The starting design is a nanobody that lies across strands and loops of its target, an RND transporter from Hydrogenophaga, using both its framework and its CDR loops. All structures and binding outcomes here are computed, not measured.

Target: MHQPSSRTLQRLAARLATTVLIGSATIAHSQTAPPAPASPAASPAASLPLVAAEVRKVDLRAGKITLKHGEIPNLEMPPMTMVFVVEDAALLDQLKPGDRVKFTADKRLGSYKVLTLQRDE

Starting binder: EVQLVESGGGLVQTGGSLRLSCTASGSTLSGFMTGWYRQVPGTQYELVAGILSDGSTFYEDSVKGRFTISRDNAKNTLYLQMNSLKPEDTGMYYCAGDFAGTEKFSWGQGTQVTVSS

Modelled complex:
């Protein structure tokens, strides 16, 4: 019938077009901004878009968090609820279902991982 | 190009069961994060059940114990067995995930599940 996300298609096109600014801009740091970018090559967490979310579940033993999140442009994800891996358990400390957070995430070694996370309230 | 085709939705009474199937072509399901997402129009997609890239499974709390996700790698098919269905389970169910050879999260066209009281 239809593709469920027109925004995914938009982001795909835009990111592909400007992607490979990686090299030379990398060091300018850090901020020329975030290259609309990009890339990476394991972009530094600070350059990834910060995304709002609501915590739906925290699993400290498994190192996972379920987030109802807004759009994640670098992953071409629409607003959705998804499970992320969190390797740094300190990021999960004191979080509870219902908390509002801002976070960055990327795909690493075949998994979707939270790289930074902070409570909104 | 990865294509995902869902089937098995339909109208069922409260307490009934359905089995959803999702067959992938253009890539394999094994080794990649795949799952079933539900949407009521005008709302966000919510992960109902998933198989993560490390093989572990996830279930939304409201479906745990009633739904079972599984994968048949030889048939390249993802399943969702839905038992003890409730009206709250009504929605469009999408198979979705990340796959080799794609730059984006891939989605099927959806299959409607309607649970009447």

Numbering is sequential along each chain, with no antibody scheme. The binder's Leu52 and Phe58 rest against target Val83, its Met33 and Phe105 meet target methionines, and its Asp98 forms a salt bridge with target Lys107. Every swap is made in the binder, on the best design so far, called the template.

What happens with tyrosine in place of Ser56?

Prediction: Computed binding goes up sharply, and this variant becomes the template. Serine offered only a hydrogen bond to target Lys64. Tyrosine lies against the target's Asp59, Ala62, Lys64 and Val83 and hydrogen-bonds to Asp59, so a broad ring with a polar tip appears to suit this partly charged patch.

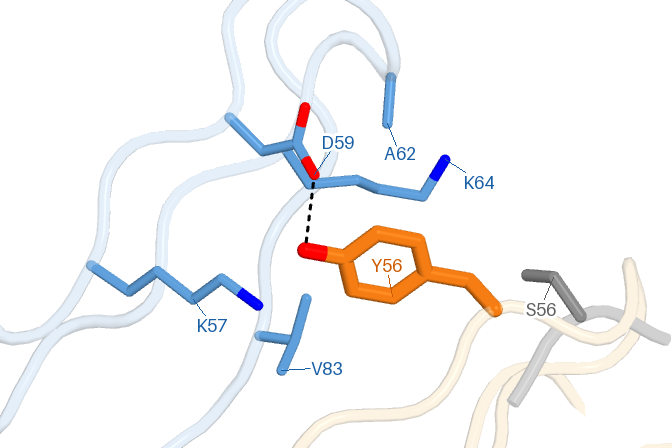
Tyrosine (orange) in place of Ser56 (gray), with target Asp59, Ala62, Lys64 and Val83 in blue. Here and below, any dashes link polar atoms that lie close in one sampled model; some don't hold up in repeat predictions, and the text doesn't count them.

What about leucine in place of Phe58 and histidine in place of Asp98?

Prediction: The variant ranks far lower. Leucine keeps target Val83 but loses Lys57 and Thr66, histidine gives up the salt bridge to target Lys107, and the binder shifts. Either swap could be responsible.

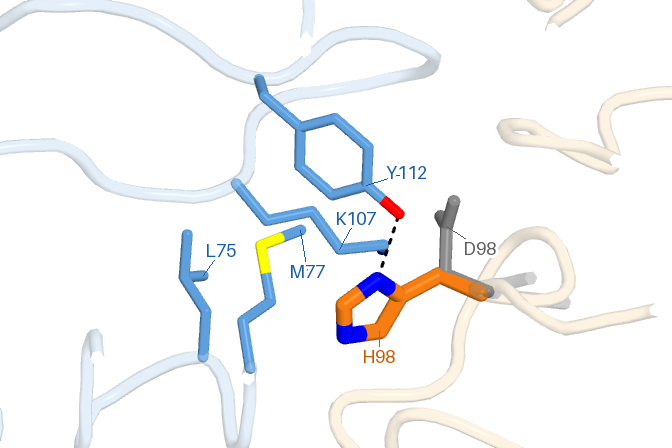
Histidine in place of Asp98 near target Lys107 and Tyr112, with the old binder laid onto the new pose.

How do aspartate in place of Tyr56 and serine in place of Phe58 fare?

Prediction: By the model, this variant is far less likely to bind. It cannot be placed reliably. Two rings that covered target Val83 are gone, and the new carboxylate may repel target Asp59.

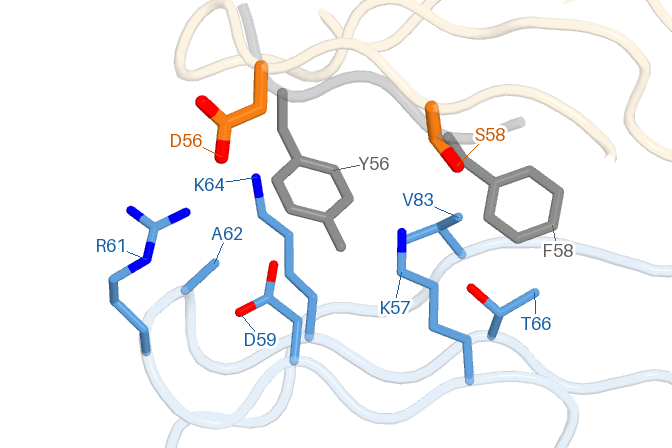
Aspartate and serine in place of Tyr56 and Phe58, near target Asp59, Thr66 and Val83.

What follows from glutamine in place of Met33 and serine in place of Tyr56?

Prediction: Computed binding drops steeply. Glutamine trades packing against target Met82 and Val83 for a hydrogen bond to the Val83 backbone. Serine makes no lasting contact, undoing the earlier gain.

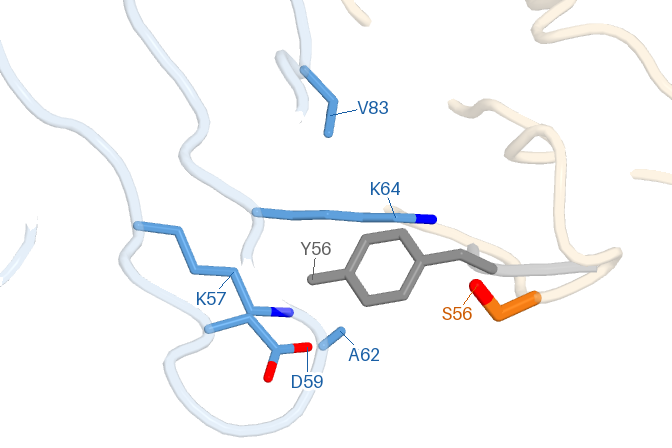
Serine in place of Tyr56, beside target Asp59 and Lys64.

What of glutamine in place of Phe32, tryptophan in place of Tyr56, tyrosine in place of Lys104 and isoleucine in place of Phe105?

Prediction: The variant badly underperforms in silico. Tryptophan keeps the hydrogen bond to target Asp59, but position 32 loses target Met82 and Val85, and position 105 loses target Met80. Reduced hydrophobic contact is a plausible cause.

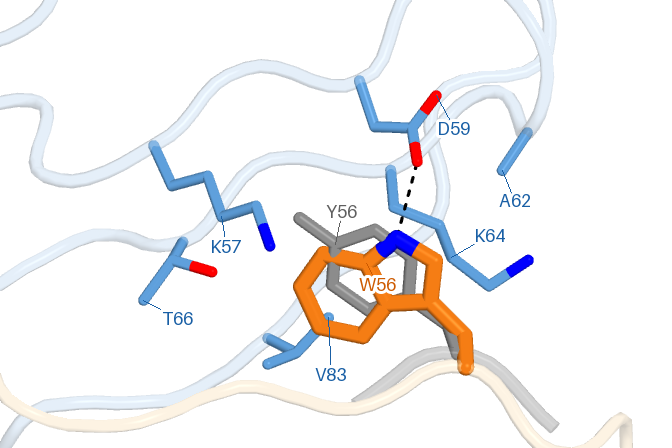
Tryptophan in place of Tyr56 near target Asp59 and Lys64, with the old binder laid onto the new pose.

And with methionine in place of Phe32, phenylalanine in place of both Leu52 and Tyr56, and isoleucine in place of Phe105?

Prediction: The variant ranks lower. Methionine loses the ring's contacts with target Met82, Val85 and Tyr112, and Phe56 has no hydroxyl for target Asp59. The other two positions keep their partners, though no swap is tested alone.

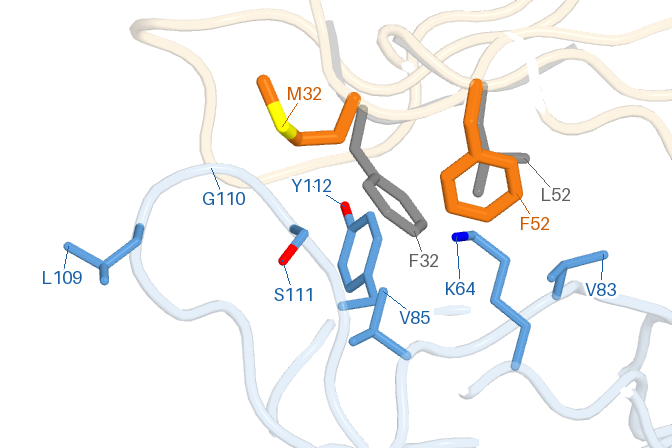
Methionine and phenylalanine in place of Phe32 and Leu52, near target Val83, Gly110 and Ser111.

What do tyrosine in place of Phe32 and isoleucine in place of Asp98 do?

Prediction: Modelled affinity increases, and both swaps enter the template. Tyr32 keeps most of the ring's packing and adds hydrogen bonds to the target backbone at Val83 and Tyr112. Ile98 exchanges the salt bridge for contact with target Met82. Their contributions cannot be separated.

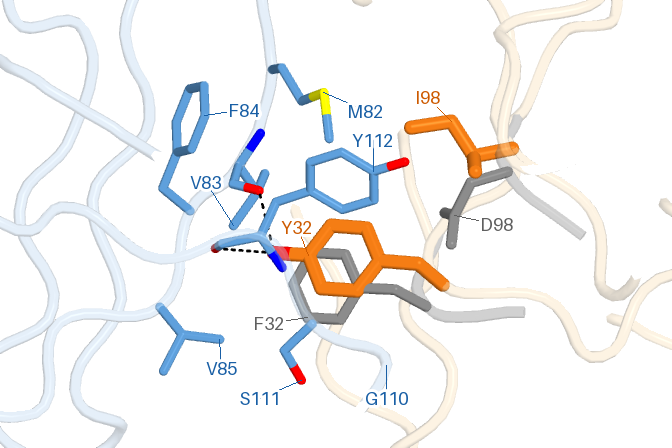
Tyrosine and isoleucine in place of Phe32 and Asp98, near target Met82, Val83 and Tyr112.

How does phenylalanine in place of Leu52 do alone?

Prediction: Computed binding goes down sharply. Both side chains touch target Lys64 and Val83, but the binder's Met33 and Tyr56 now lose Val83. In this template, the larger ring may disturb its neighbours.

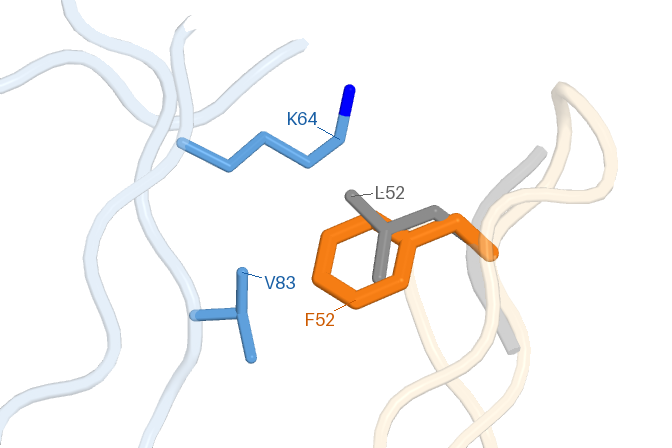
Phenylalanine in place of Leu52, beside target Lys64 and Val83.

What comes of aspartate in place of Glu103?

Prediction: The ranking is about the same, and the template stays. The shorter acid loses packing against target Lys107 but keeps the salt bridge, suggesting that length matters little here.

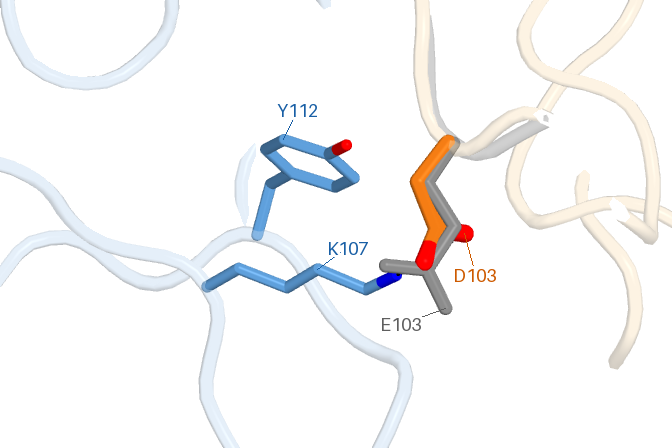
Aspartate in place of Glu103 near target Lys107, with the old binder laid onto the new pose.

What about asparagine in place of Asp54, serine in place of Tyr56, valine in place of Thr57 and isoleucine in place of Lys104?

Prediction: Modelled affinity decreases greatly, and no dependable arrangement emerges. The swaps remove the Tyr56 ring and the charges that paired with target Lys64 and Glu76, any of which may matter.

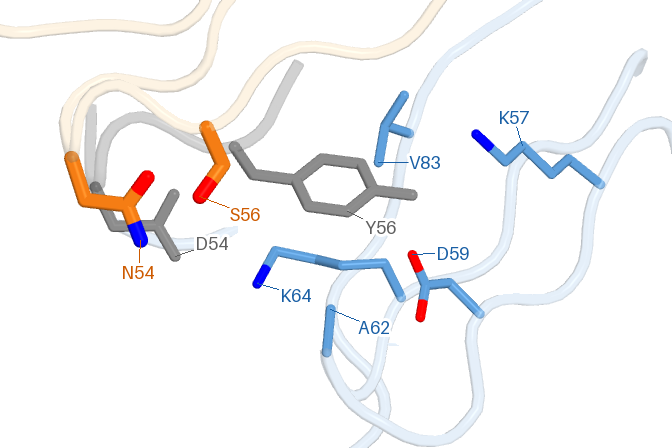
Serine and asparagine in place of Tyr56 and Asp54 near target Asp59 and Lys64, laid onto the template's pose.

How about valine in place of Tyr32, phenylalanine in place of Leu52, and arginine in place of both Tyr56 and Lys104?

Prediction: Binding is much less likely, by the model. The binder's position is uncertain, so new contacts cannot be read. Losing both tyrosines, with their packing and hydrogen bonds, probably contributes.

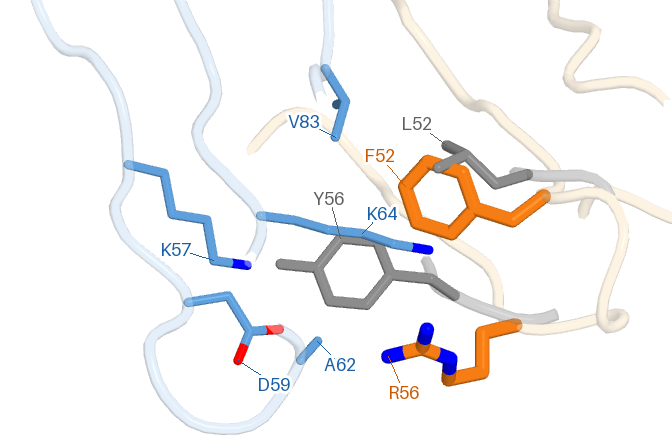
Arginine and phenylalanine in place of Tyr56 and Leu52, near target Asp59, Lys64 and Val83.

What does isoleucine in place of Tyr32 do?

Prediction: It ranks far lower. Both hydrogen bonds to the target backbone disappear, and the binder shifts, leaving isoleucine against target Lys107, Gly110 and Tyr112. Hydrophobicity alone seems insufficient here.

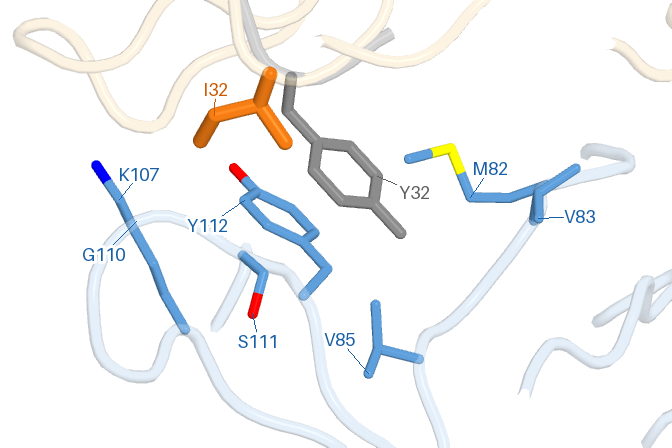
Isoleucine in place of Tyr32, near target Met82, Gly110 and Tyr112.

And leucine in place of Ile98?

Prediction: Computed binding is essentially unchanged, so Ile98 stays. Both isomers touch target Met82 and Tyr112, which apparently tolerate either branching.

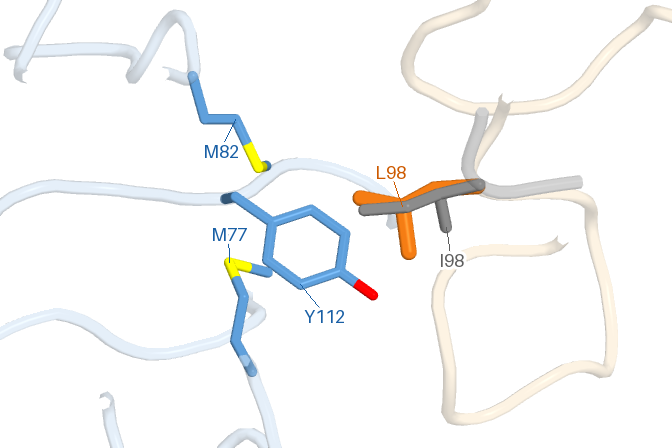
Leucine in place of Ile98, beside target Met82 and Tyr112.

What happens with lysine in place of Tyr32, valine in place of Leu52, serine in place of Ile98 and aspartate in place of Glu103?

Prediction: The variant underperforms in silico by a wide margin. Lys32 reaches only target Gly110, Val52 loses target Lys64, and Ser98 loses target Met82. Since Asp103 was neutral alone, suspicion falls on the other three.

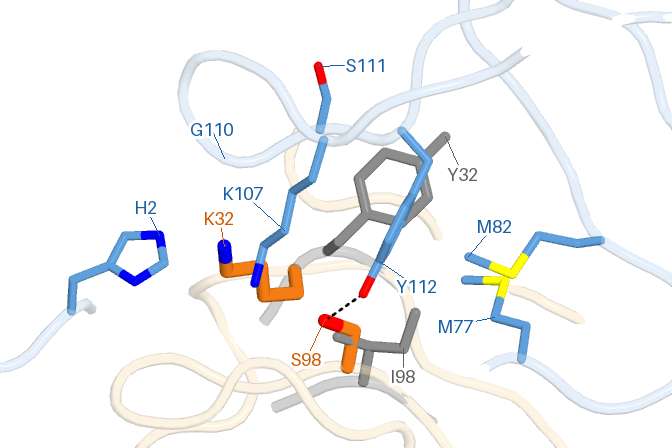
Lysine and serine in place of Tyr32 and Ile98, near target Met82, Gly110 and Tyr112.

What of phenylalanine in place of both Leu29 and Leu52, with aspartate in place of both Ile98 and Glu103?

Prediction: This variant outperforms the template in silico and replaces it. Asp98 regains the salt bridge to target Lys107 and hydrogen-bonds to target Tyr112, while position 103 releases that lysine. Phe29 makes no steady contact. The new charge pairing may help, but the contacts do not explain why Phe52, costly alone, is tolerated here.

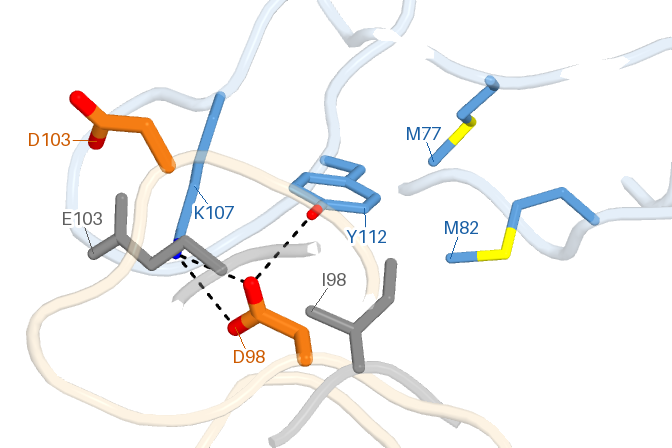
Aspartates in place of Ile98 and Glu103, near target Lys107 and Tyr112.

How do serine in place of Tyr32, leucine in place of Phe52, valine in place of Phe58 and tryptophan in place of Thr102 fare?

Prediction: Computed binding falls a long way. Ser32 loses target Met82 and Val85, Val58 loses target Thr66, and position 102 loses its backbone hydrogen bond to target Lys107. The small side chains probably leave too much surface uncovered.

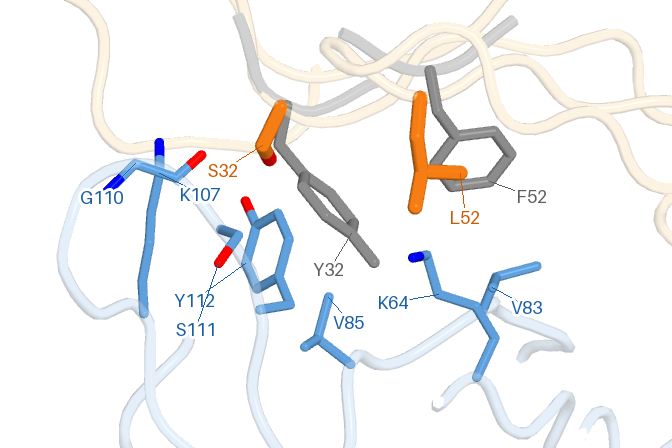
Serine and leucine in place of Tyr32 and Phe52, near target Lys64, Val83 and Tyr112.

What follows from asparagine in place of both Met33 and Phe52, valine in place of Phe58 and glutamate in place of Phe105?

Prediction: The variant ranks far lower, with no trustworthy placement. Polar groups replace side chains that covered target Met80, Met82 and Val83, and burying them against that nonpolar surface is probably costly.

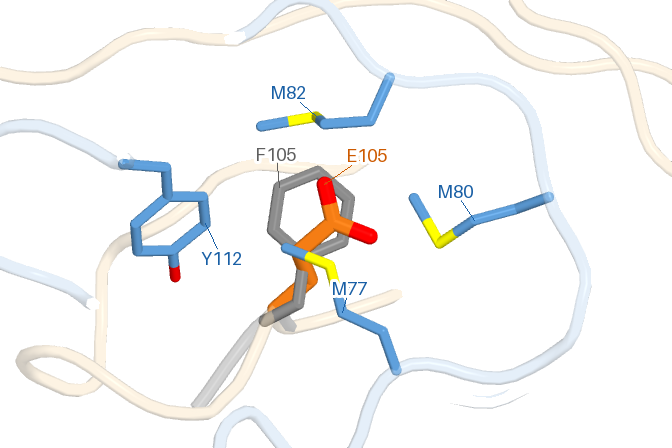
Glutamate in place of Phe105 near target Met80, Met82 and Tyr112, laid onto the template's pose.

What about asparagine in place of both Tyr32 and Asp98, serine in place of Asp54 and tyrosine in place of Phe58?

Prediction: Expected affinity decreases sharply. Asn32 loses target Met82 and Val85, and the salt bridges to target Lys64 and Lys107 vanish. Tyr58 keeps the old ring's contacts, making it a less likely cause.

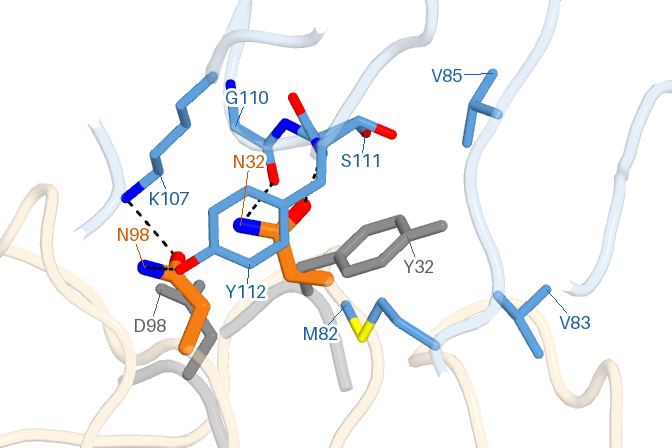
Asparagines in place of Tyr32 and Asp98, near target Lys107, Gly110 and Tyr112.

The best design overall carries Phe29, Tyr32, Phe52, Tyr56 and Asp103, with position 98 back to aspartate. It ranks far higher than the start, and its interface is predicted with confidence.

Final binder: EVQLVESGGGLVQTGGSLRLSCTASGSTFSGYMTGWYRQVPGTQYELVAGIFSDGYTFYEDSVKGRFTISRDNAKNTLYLQMNSLKPEDTGMYYCAGDFAGTDKFSWGQGTQVTVSS

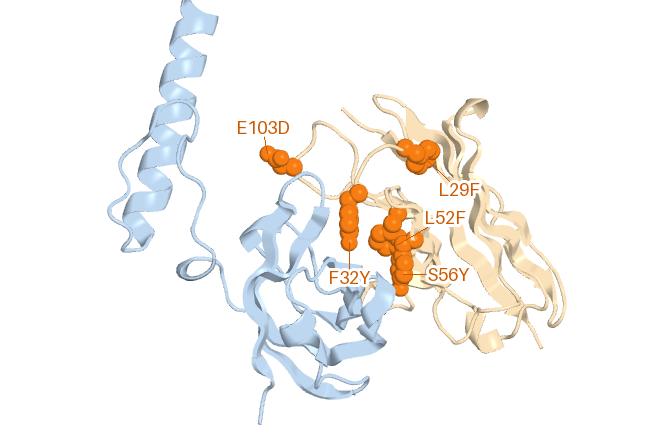
The final complex, with the target pale blue, the binder pale orange and side chains that differ from the start as orange spheres.

What, then, does this target want? The predictions favor tyrosines at binder positions 56 and 32, each combining packing with a hydrogen bond, to target Asp59 and the Val83 backbone respectively. They also favor keeping the binder's hydrophobic Met33, Phe58 and Phe105 over target Met80, Met82 and Val83, and its Asp54 beside target Lys64, although that evidence comes from combined swaps.

Binder position 98 accepts either an aspartate paired with target Lys107 or a branched hydrophobic residue, while phenylalanine at 52 depends on its context. The changes to avoid, by the model, are replacing either tyrosine, shrinking the ring at 58, and putting polar groups against the target's methionines.